Replacements in a minibinder against a PPC domain-containing protein

The target is a PPC domain-containing protein from Bacillota.

Target sequence: MKVKEFKQGRTFMGRLPKGEDLLTSIEAIAKEKEIKVARVELIGVVENAVVGFFQHDKKQYKPIKIDEHMEIVNAVGNISQKDGEIKAHIHITLGDQDGNTYSGHLMEGSNIFAGEIVMQELVGPELHRKYDESTGISLWDIN

Starting binder sequence: RRRPRGLSEEDAAYYERLMDAAADFLRARGAEPDEDLLRRVYEQFGQFAGQKDDPRELARFVLDIRRPQFEHRYGEEIADELIEALLR

Backbone model:
């Protein structure tokens, strides 16, 4: 079991900018506030979305393109680092006009209509993602 | 310009030329190229490299994903003309 201890730091609540990319807007908050490790939760509406499913056989994400307005029923994840840069890792659940649900790994290309975010800074050791050959996923390099 | 993991040297060169052409197209229309957006588009070619065998088909796929962001930055007319020019 690989875990590290953290204390709660600053808590930010805010709204996301309409028309901007959802994933990079989350990262922009962390960059602006100099948050290196955080818990993230948000709700809202997207104009469109791209979510991914990790394909074990290809060791890559298959994108699922959703070309309609969707409710962000839940989006949860974290802030950490990869290659010295802030990275957001978010899983998202979306609801359409008929109540159908779509979900996956949030990817760039998802445009915000409205969003309300909570970002909880975690104070402790930094978490850095390193490409893991056996899974094909960039995992936290912790001992 | 860093080559994204998942792209061959030949494919990466093709996508670099596409992004350079995109910047040139925007400047020719009097628009300032959004270098961060173009860099992120370039990186996404690597992210989805295995989804299409033909690099031109991958370009179409990624540019179609990114079309709303180009529309947001430059308006629908410029975005449509840009993407059409790049895929020709």
């Amino acid at each position: 079991m690989k875990v590290k201890e953290f204390k709660q730091g600053r808590t930010f609540m805010g709204r996301l900018p309409k028309g901007e990319d959802l994933l990079t807007s989350i990262e922009a908050i962390a960059k602006e506030k100099e948050i290196k490790v955080a818990r993230v939760e948000l709700i809202g509406v997207v104009e469109n979305a791209v979510v991914g499913f990790f394909q074990h056989d290809k060791k890559q994400y298959k994108p699922i393109k959703i070309d309609e307005h969707m409710e962000i029923v839940n989006a949860v994840g974290n802030i950490s680092q990869k290659d010295g840069e802030i990275k957001a890792h978010i899983h998202i659940t979306l609801g359409d006009q008929d109540g159908n649900t779509y979900s996956g790994h949030l990817m760039e290309g998802s445009n915000i209509f409205a969003g309300e975010i909570v970002m909880q800074e975690l104070v402790g050791p930094e978490l850095h993602r390193k490409y893991d050959e056996s899974t094909g996923i960039s995992l936290w390099d912790i001992n | 310009r860093r080559r994204p993991r998942g792209l061959s040297e030949e494919d990466a060169a093709y996508y670099e030329r596409l992004m350079d052409a995109a910047a040139d197209f925007l400047r020719a229309r009097g628009a300032e190229p959004d270098e961060d957006l173009l860099r992120r588009v370039y990186e996404q070619f690597g992210q989805f490299a295995g989804q299409k065998d033909d690099p031109r088909e991958l370009a179409r796929f990624v540019l179609d994903i990114r079309r709303p962001q180009f529309e947001h930055r430059y308006g629908e007319e410029i975005a449509d003309e840009l993407i059409e020019a790049l895929l020709r």

All structures and binding effects here are model predictions, and experiments might show something different.

The first mutant combines Q44→K and Q51→F. The binder's Q44, in helix 2, hydrogen bonds to the backbone of target E108, while its loop residue Q51 hydrogen bonds to target Q55 and Q60 and lies against K62 and P63. The mutant is predicted to bind far more weakly, with no reliable bound arrangement. Phenylalanine cannot make glutamine's hydrogen bonds and lysine may reach the backbone poorly, so either could be responsible. The starting binder remains the parent sequence, the best so far and the basis for the next mutant.

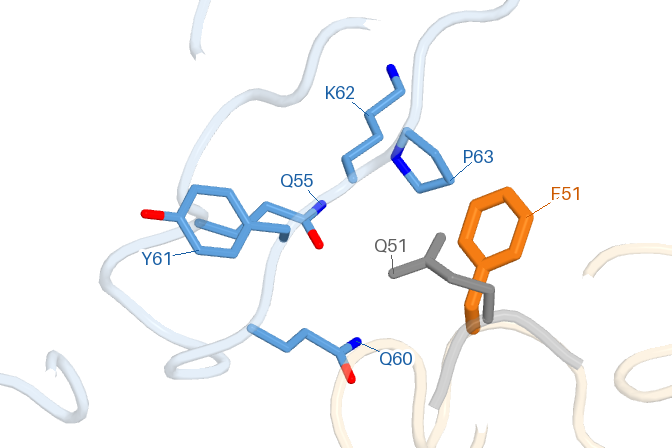
Q51→F near target Q55, Q60, Y61, K62 and P63, with the old side chain gray, the new one orange and target residues blue. These views use one predicted model apiece and draw its polar contacts as dashes; the description keeps to bonds found in a majority of the models.

R5→L and R40→F replace two binder arginines. R5, in a loop, rests on target Y131 near the like charge of K82. R40, in helix 2, lies against target T24 and E108, forming a salt bridge with the latter, and is close to K31. The modelled interaction gets much weaker, and the binder's placement becomes uncertain. Losing the salt bridge plausibly outweighs any relief from the nearby lysines, though R5→L may contribute.

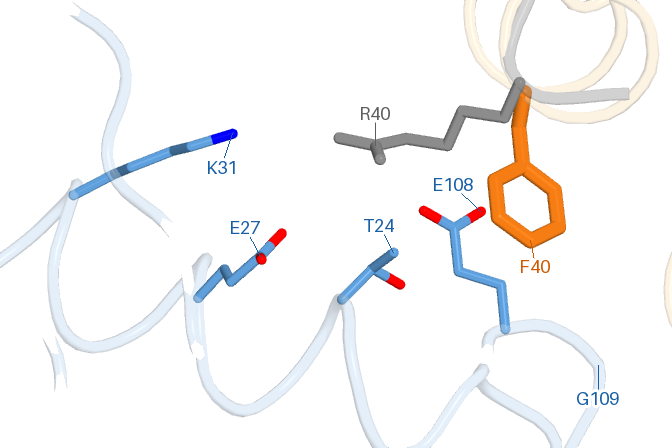
R40→F, overlaid on the parent complex, near target T24, E27, K31, E108 and G109.

The next mutant pairs R40→L with R73→Q. R40 forms its salt bridge with target E108, and R73, in helix 3, forms one with target E20. This pair underperforms badly in silico and yields no dependable complex. Neither new side chain is charged, which suggests that the target's glutamates favor a positive partner at one or both positions.

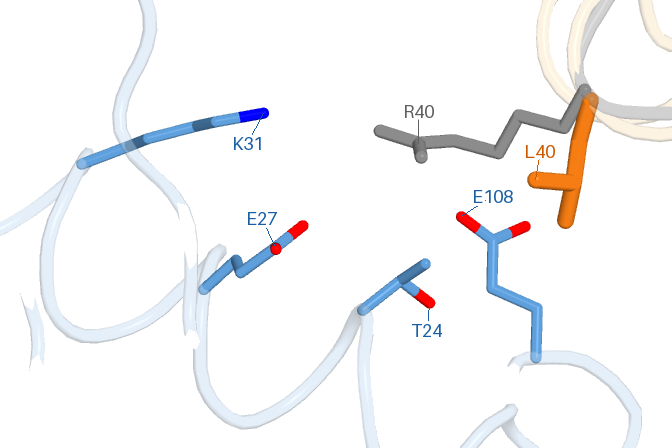
R40→L, overlaid on the parent complex, near target T24, E27, K31 and E108.

F61→M alters a helix 3 residue that rests on target P63. The mutant is predicted to bind more tightly and becomes the parent sequence. Methionine keeps the P63 contact, while the binder's F48 now reaches target Y61, its I65 reaches P63, and its P68 reaches N48. A flexible nonpolar chain in place of a rigid ring probably lets the neighbors settle closer to the target.

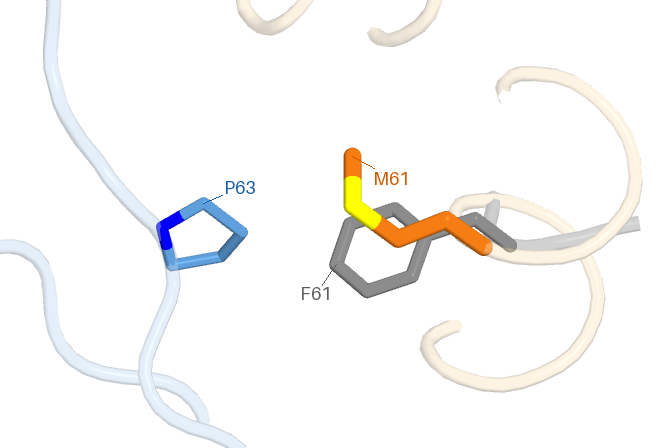
F61→M beside target P63.

Q44→N and I65→R come together. Q44 supplies the hydrogen bond to the target's E108 backbone, and I65, in helix 3, covers target V50 and P63. The pair is predicted to weaken binding greatly, leaving no credible docked structure. Asparagine may be too short for the backbone bond, and arginine brings a charge onto a nonpolar patch near target K65. The two effects cannot be separated.

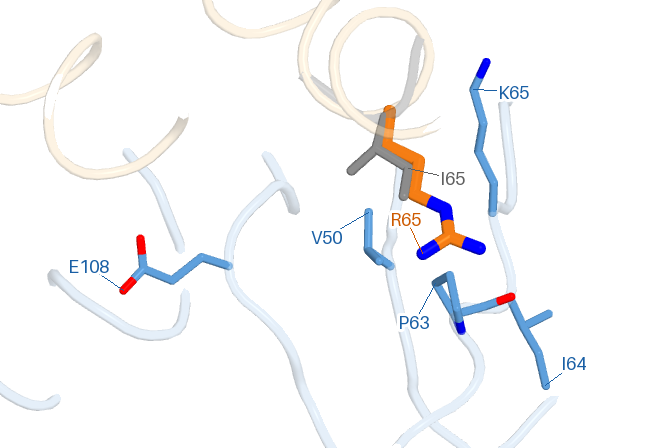
I65→R, overlaid on the parent complex, near target V50, P63, I64, K65 and E108.

In another mutant, F48→E accompanies Q51→L. The ring of F48, in helix 2, sits against target Y61, P63 and M107. Q51 hydrogen bonds to target Q55 and touches K62 and P63. The mutant is predicted to bind far worse, and its position on the target is unresolved. Burying a carboxylate among nonpolar groups is likely to be costly, and leucine also gives up the polar contact at 51.

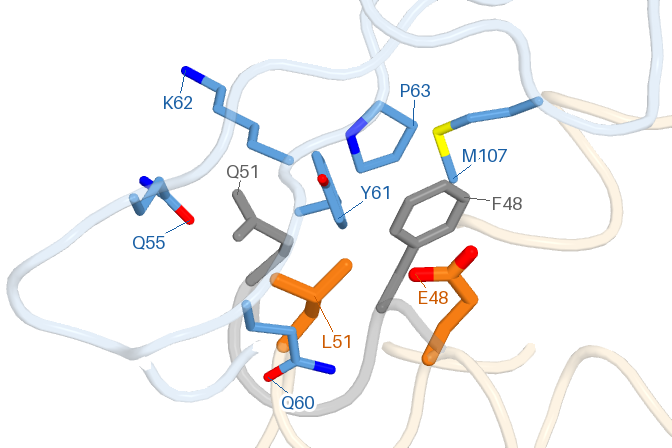
Q51→L and F48→E near target Q55, Q60, Y61, K62, P63 and M107.

H72→Y changes a helix 3 residue that lies against target G19 and hydrogen bonds to its backbone. Predicted binding is about the same, and the parent sequence is kept. Tyrosine still rests on G19 but makes no hydrogen bond, so that bond appears dispensable when a ring covers the same spot.

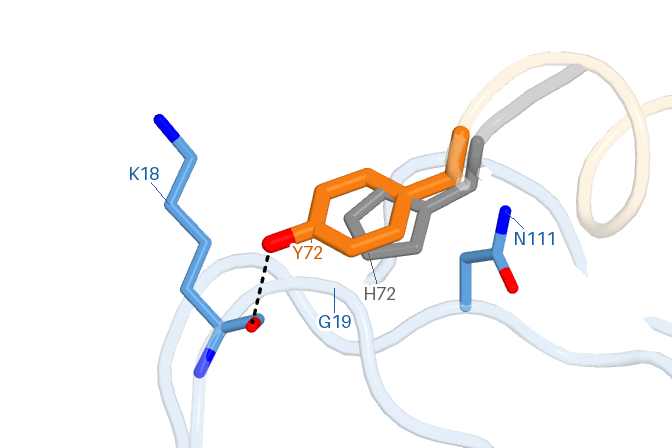
H72→Y near target K18, G19 and N111.

Q69→R and H72→R both fall in helix 3. Q69 hydrogen bonds to target D21 and N111 and touches G109, while H72 engages G19. The modelled interaction gets weaker. R69 keeps the N111 bond, bonds to the G19 backbone and forms a salt bridge with target E20. R72 retains the G19 contacts and pairs with target E47. However, the D21 bond disappears, as does a bond from the binder's P68 backbone to N111. The new salt bridges, probably exposed to water, seem not to repay the disturbed hydrogen bonding.

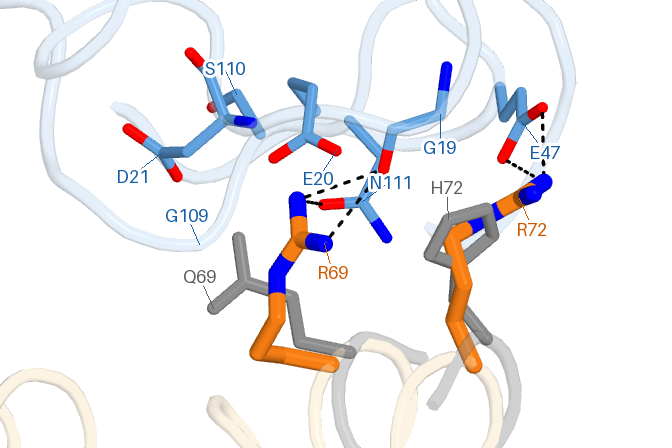
Q69→R and H72→R near target G19, E20, D21, E47, G109, S110 and N111.

H72→K, on its own, replaces the ring that touches and hydrogen bonds to target G19. The modelled interaction is essentially unchanged, so histidine stays. Lysine leaves G19 and forms a salt bridge with target E47, apparently an even trade.

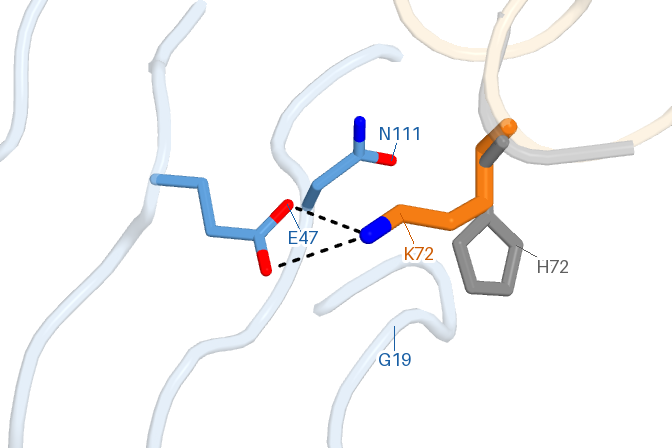
H72→K near target G19, E47 and N111.

M61→A is combined with D64→E, also in helix 3. M61 rests on target P63, and D64 hydrogen bonds through its backbone to target K65. The mutant is predicted to bind more weakly. E64 preserves the backbone bond, whereas A61 has no lasting contact with the target. Lost nonpolar coverage of P63 is the likelier cause, although neither replacement is tested alone.

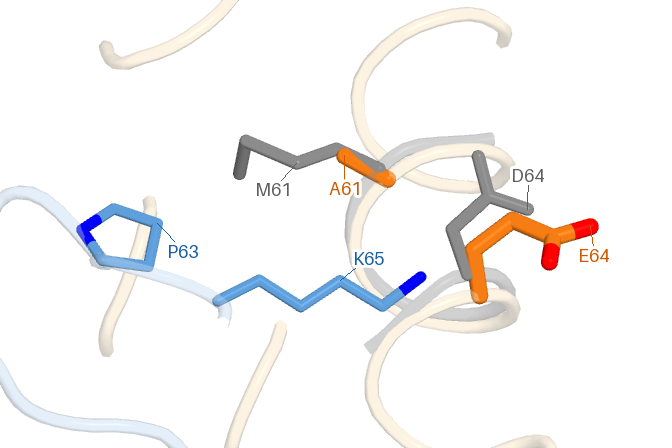
D64→E and M61→A near target P63 and K65.

Q51→N and Q69→N each shorten a binder amide by one carbon. Q51 bonds to target Q55 and touches K62 and P63, while Q69 bonds to target D21 and N111 and touches G109. The pair is predicted to strengthen binding, and both replacements enter the parent sequence. N51 now hydrogen bonds to the backbone of target Y61, and its own backbone bonds to target Q60. N69 keeps the N111 bond. Elsewhere, the binder's R40 gains a salt bridge with target E27 and closer contact with E108, and its H72 gains a hydrogen bond to E20. Shorter amides may let the surfaces fit more closely, but the credit belongs to the pair.

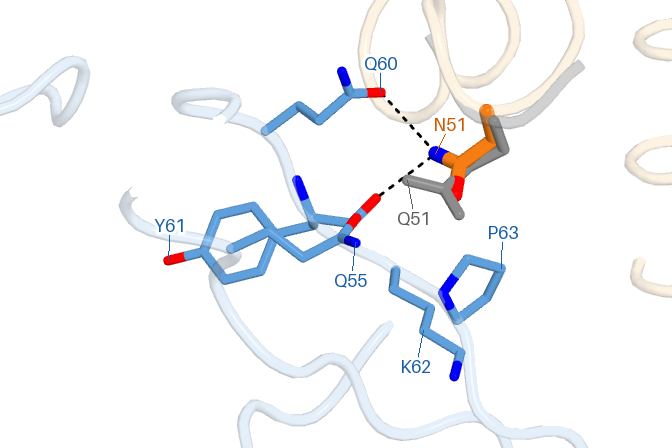
Q51→N near target Q55, Q60, Y61, K62 and P63.

R40→N and F48→Y are both in helix 2. R40 now touches target T24 and E108 and forms salt bridges with E27 and E108, with K31 and K87 nearby. F48 covers target Y61, P63 and M107. The mutant underperforms in silico. Tyrosine keeps the same partners as phenylalanine, but N40 merely touches E108. The loss of arginine's reach and charge is the more evident explanation, though the added hydroxyl may also carry a cost.

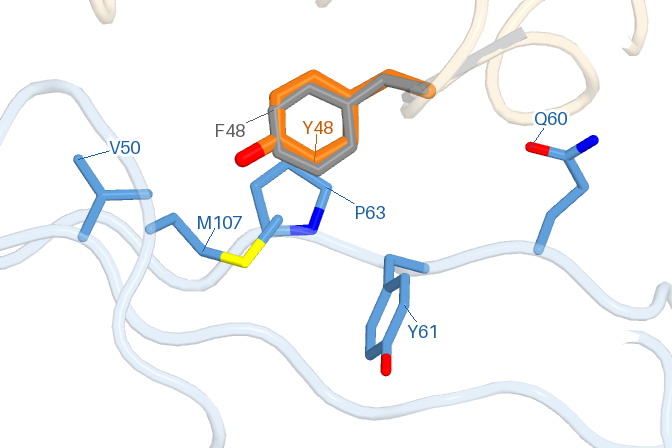
F48→Y near target V50, Q60, Y61, P63 and M107.

R2→L is paired with R40→I. The binder's R2, in a loop, forms a salt bridge with target D83, and R40 bridges to target E27 and E108. The mutant is predicted to bind much more weakly. L2 makes no persistent contact, I40 touches only E108, and the binder's R66 also loses its salt bridge to E108. Nonpolar side chains presumably leave these acidic groups poorly matched, consistent with the earlier mutants at position 40.

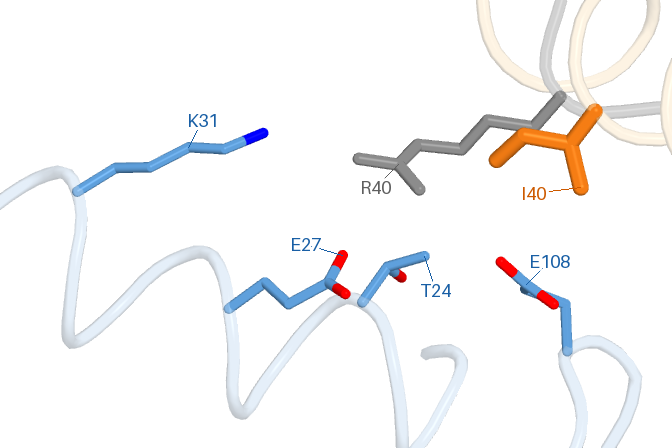
R40→I near target T24, E27, K31 and E108.

The next replacements are N51→D and P68→G. N51 makes the bonds to target Q60 and Y61. P68, in helix 3, rests on target N48 and bonds through its backbone to N111. Predicted binding stays about level, and the parent sequence is retained. D51 lies against target P63, and G68 only grazes N111. The binder's N69 and H72 lose their bonds to target N111 and E20, respectively, while its I65 gains contact with target K65 and its D64 approaches the like charge of target D67. These contacts do not explain why so many changes cost so little.

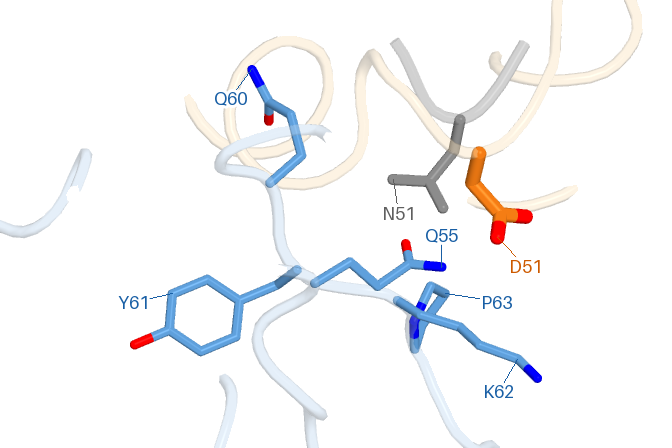
N51→D near target Q55, Q60, Y61, K62 and P63.

L37→F comes with R66→Q. L37, in helix 2, has no regular contact with the target, while R66, in helix 3, lies against target E108 and forms a salt bridge with it. This mutant outperforms the parent sequence in silico and takes its place. F37 just brushes E108, Q66 still rests on it, and the binder's N69 gains contact with target D21. R40 loses its bridge to target E27 but is no longer close to K31, and the P68 backbone bond to N111 goes. The contacts give no clear reason for the gain. Perhaps R40 alone satisfies the charge of E108, or F37 improves packing within the binder.

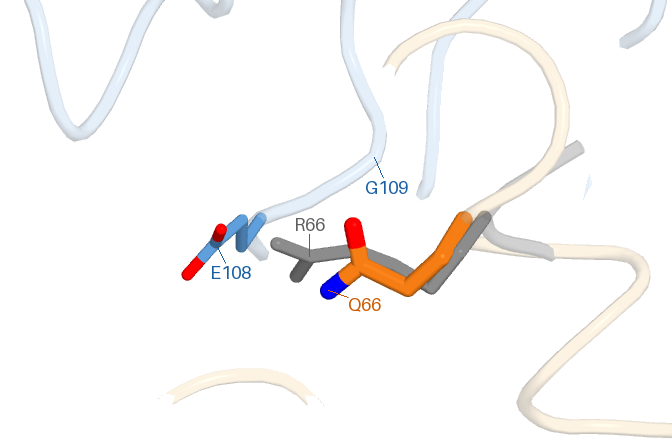
R66→Q near target E108 and G109.

Q44→P and A49→N affect helix 2 and the loop after it. Q44 bonds to the backbone of target E108, and A49 makes only glancing contact with target Q60. The pair is predicted to weaken binding severely, with no well-defined complex. Proline cannot donate the hydrogen bond and tends to break helices, making it the likelier cause, though the larger residue at 49 could also interfere.

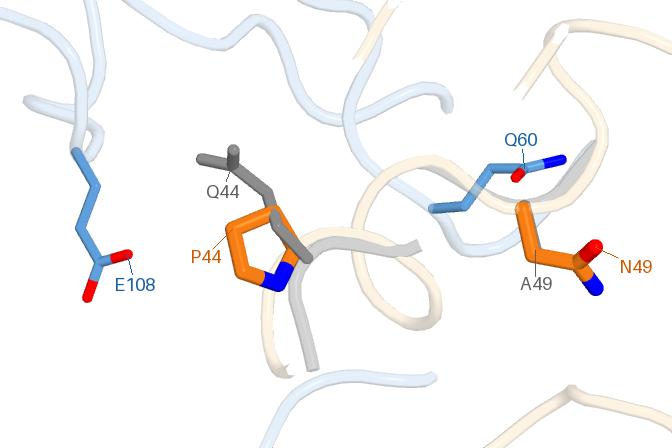
A49→N and Q44→P near target Q60 and E108.

R40→Q is combined with F48→D. R40 touches target T24 and pairs with E108, while F48 sits on target Y61, P63 and M107. The modelled interaction gets far weaker, and no binding mode can be trusted. The mutant removes a charge that faces an acidic residue and adds one facing a nonpolar surface, and both changes are probably unfavorable.

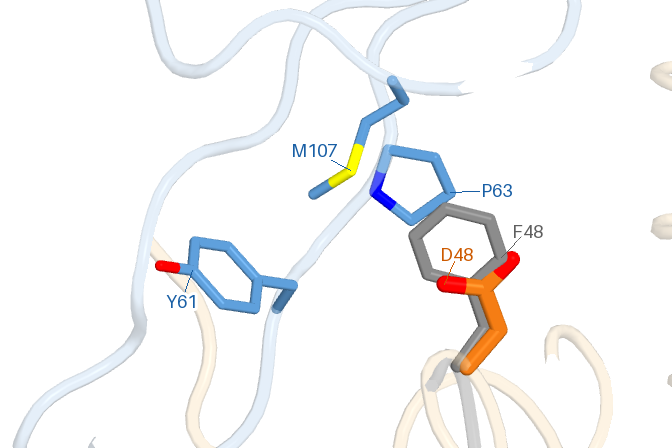
F48→D, overlaid on the parent complex, near target Y61, P63 and M107.

Q47→E accompanies H72→R. Q47, in helix 2, lies against target M107, and H72 bonds to the target's G19 backbone and touches G19 and E20. The mutant is predicted to bind worse. E47 stays on M107, while R72 keeps the backbone bond and forms a salt bridge with E20. Elsewhere, the binder's R40 leaves target T24, its N51 loses the bond to Q60, and its P68 leaves N48. These scattered losses suggest a shift of the whole binder, which either replacement might cause.

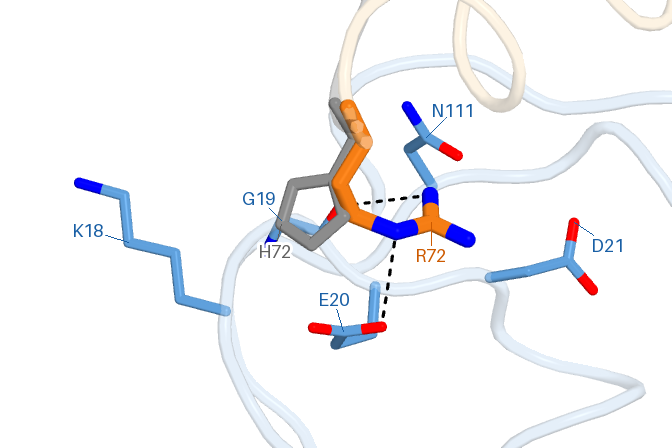
H72→R near target K18, G19, E20, D21 and N111.

F48→I is paired with N69→D. F48 spans target Y61, P63 and M107, and N69 hydrogen bonds to target D21 and N111 while resting on D21. The mutant is predicted to bind far more weakly, without a convincing bound structure. Isoleucine may be unable to cover the surface that a flat ring does, and aspartate would place a negative charge beside D21. Either could account for the loss.

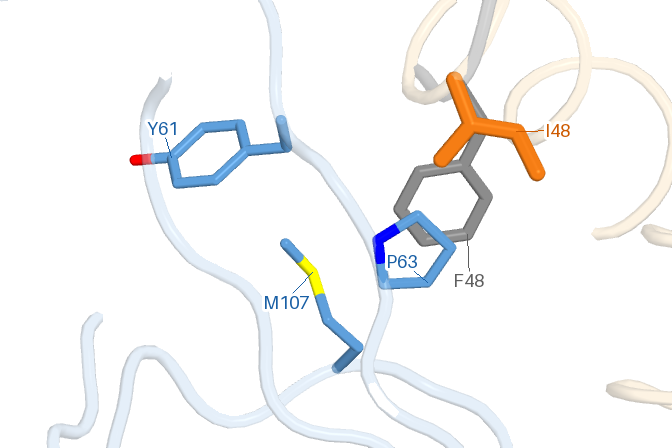
F48→I, overlaid on the parent complex, near target Y61, P63 and M107.

The best design overall carries L37→F, Q51→N, F61→M, R66→Q and Q69→N. It is predicted to bind much more tightly than the starting binder, and its interface is modelled with confidence.

Final binder sequence: RRRPRGLSEEDAAYYERLMDAAADFLRARGAEPDEDFLRRVYEQFGQFAGNKDDPRELARMVLDIQRPNFEHRYGEEIADELIEALLR

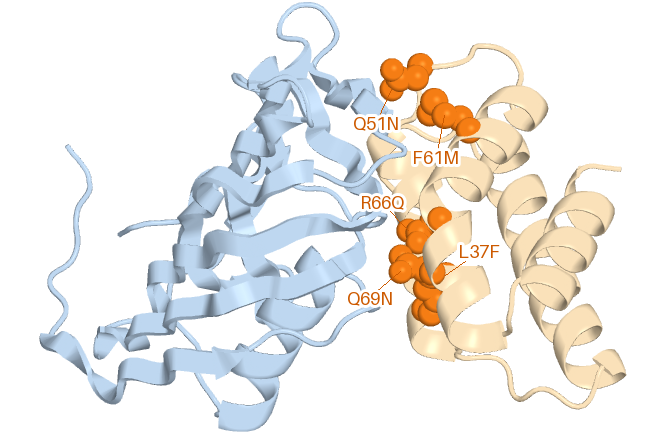
The whole final complex, with the target pale blue, the binder pale orange and side chains that differ from the start as orange spheres.

Against this target, the predictions favor nonpolar coverage of the patch formed by V50, Y61, P63 and M107. The binder provides it with an aromatic ring at 48, methionine at 61 and isoleucine at 65, with Q47 also resting on M107. At target E108, they favor arginine at binder position 40 for the salt bridge and glutamine at 44 for the backbone hydrogen bond. Every mutant that changes either residue is predicted to bind worse, although each carries another replacement too. Neutral glutamine serves at 66 when accompanied by F37.

Small polar side chains are favored at binder positions 51 and 69, where asparagines bond to the target's Y61 backbone and to D21 and N111, respectively. Position 72 is more permissive, accepting histidine, tyrosine or lysine, though both mutants with arginine there underperform in silico. Mostly on the evidence of paired replacements, the predictions argue against charges on the nonpolar patch, alanine at 61, large nonpolar residues at 51, proline at 44 and a charge of either sign at 69. An added salt bridge does not by itself bring better predicted binding.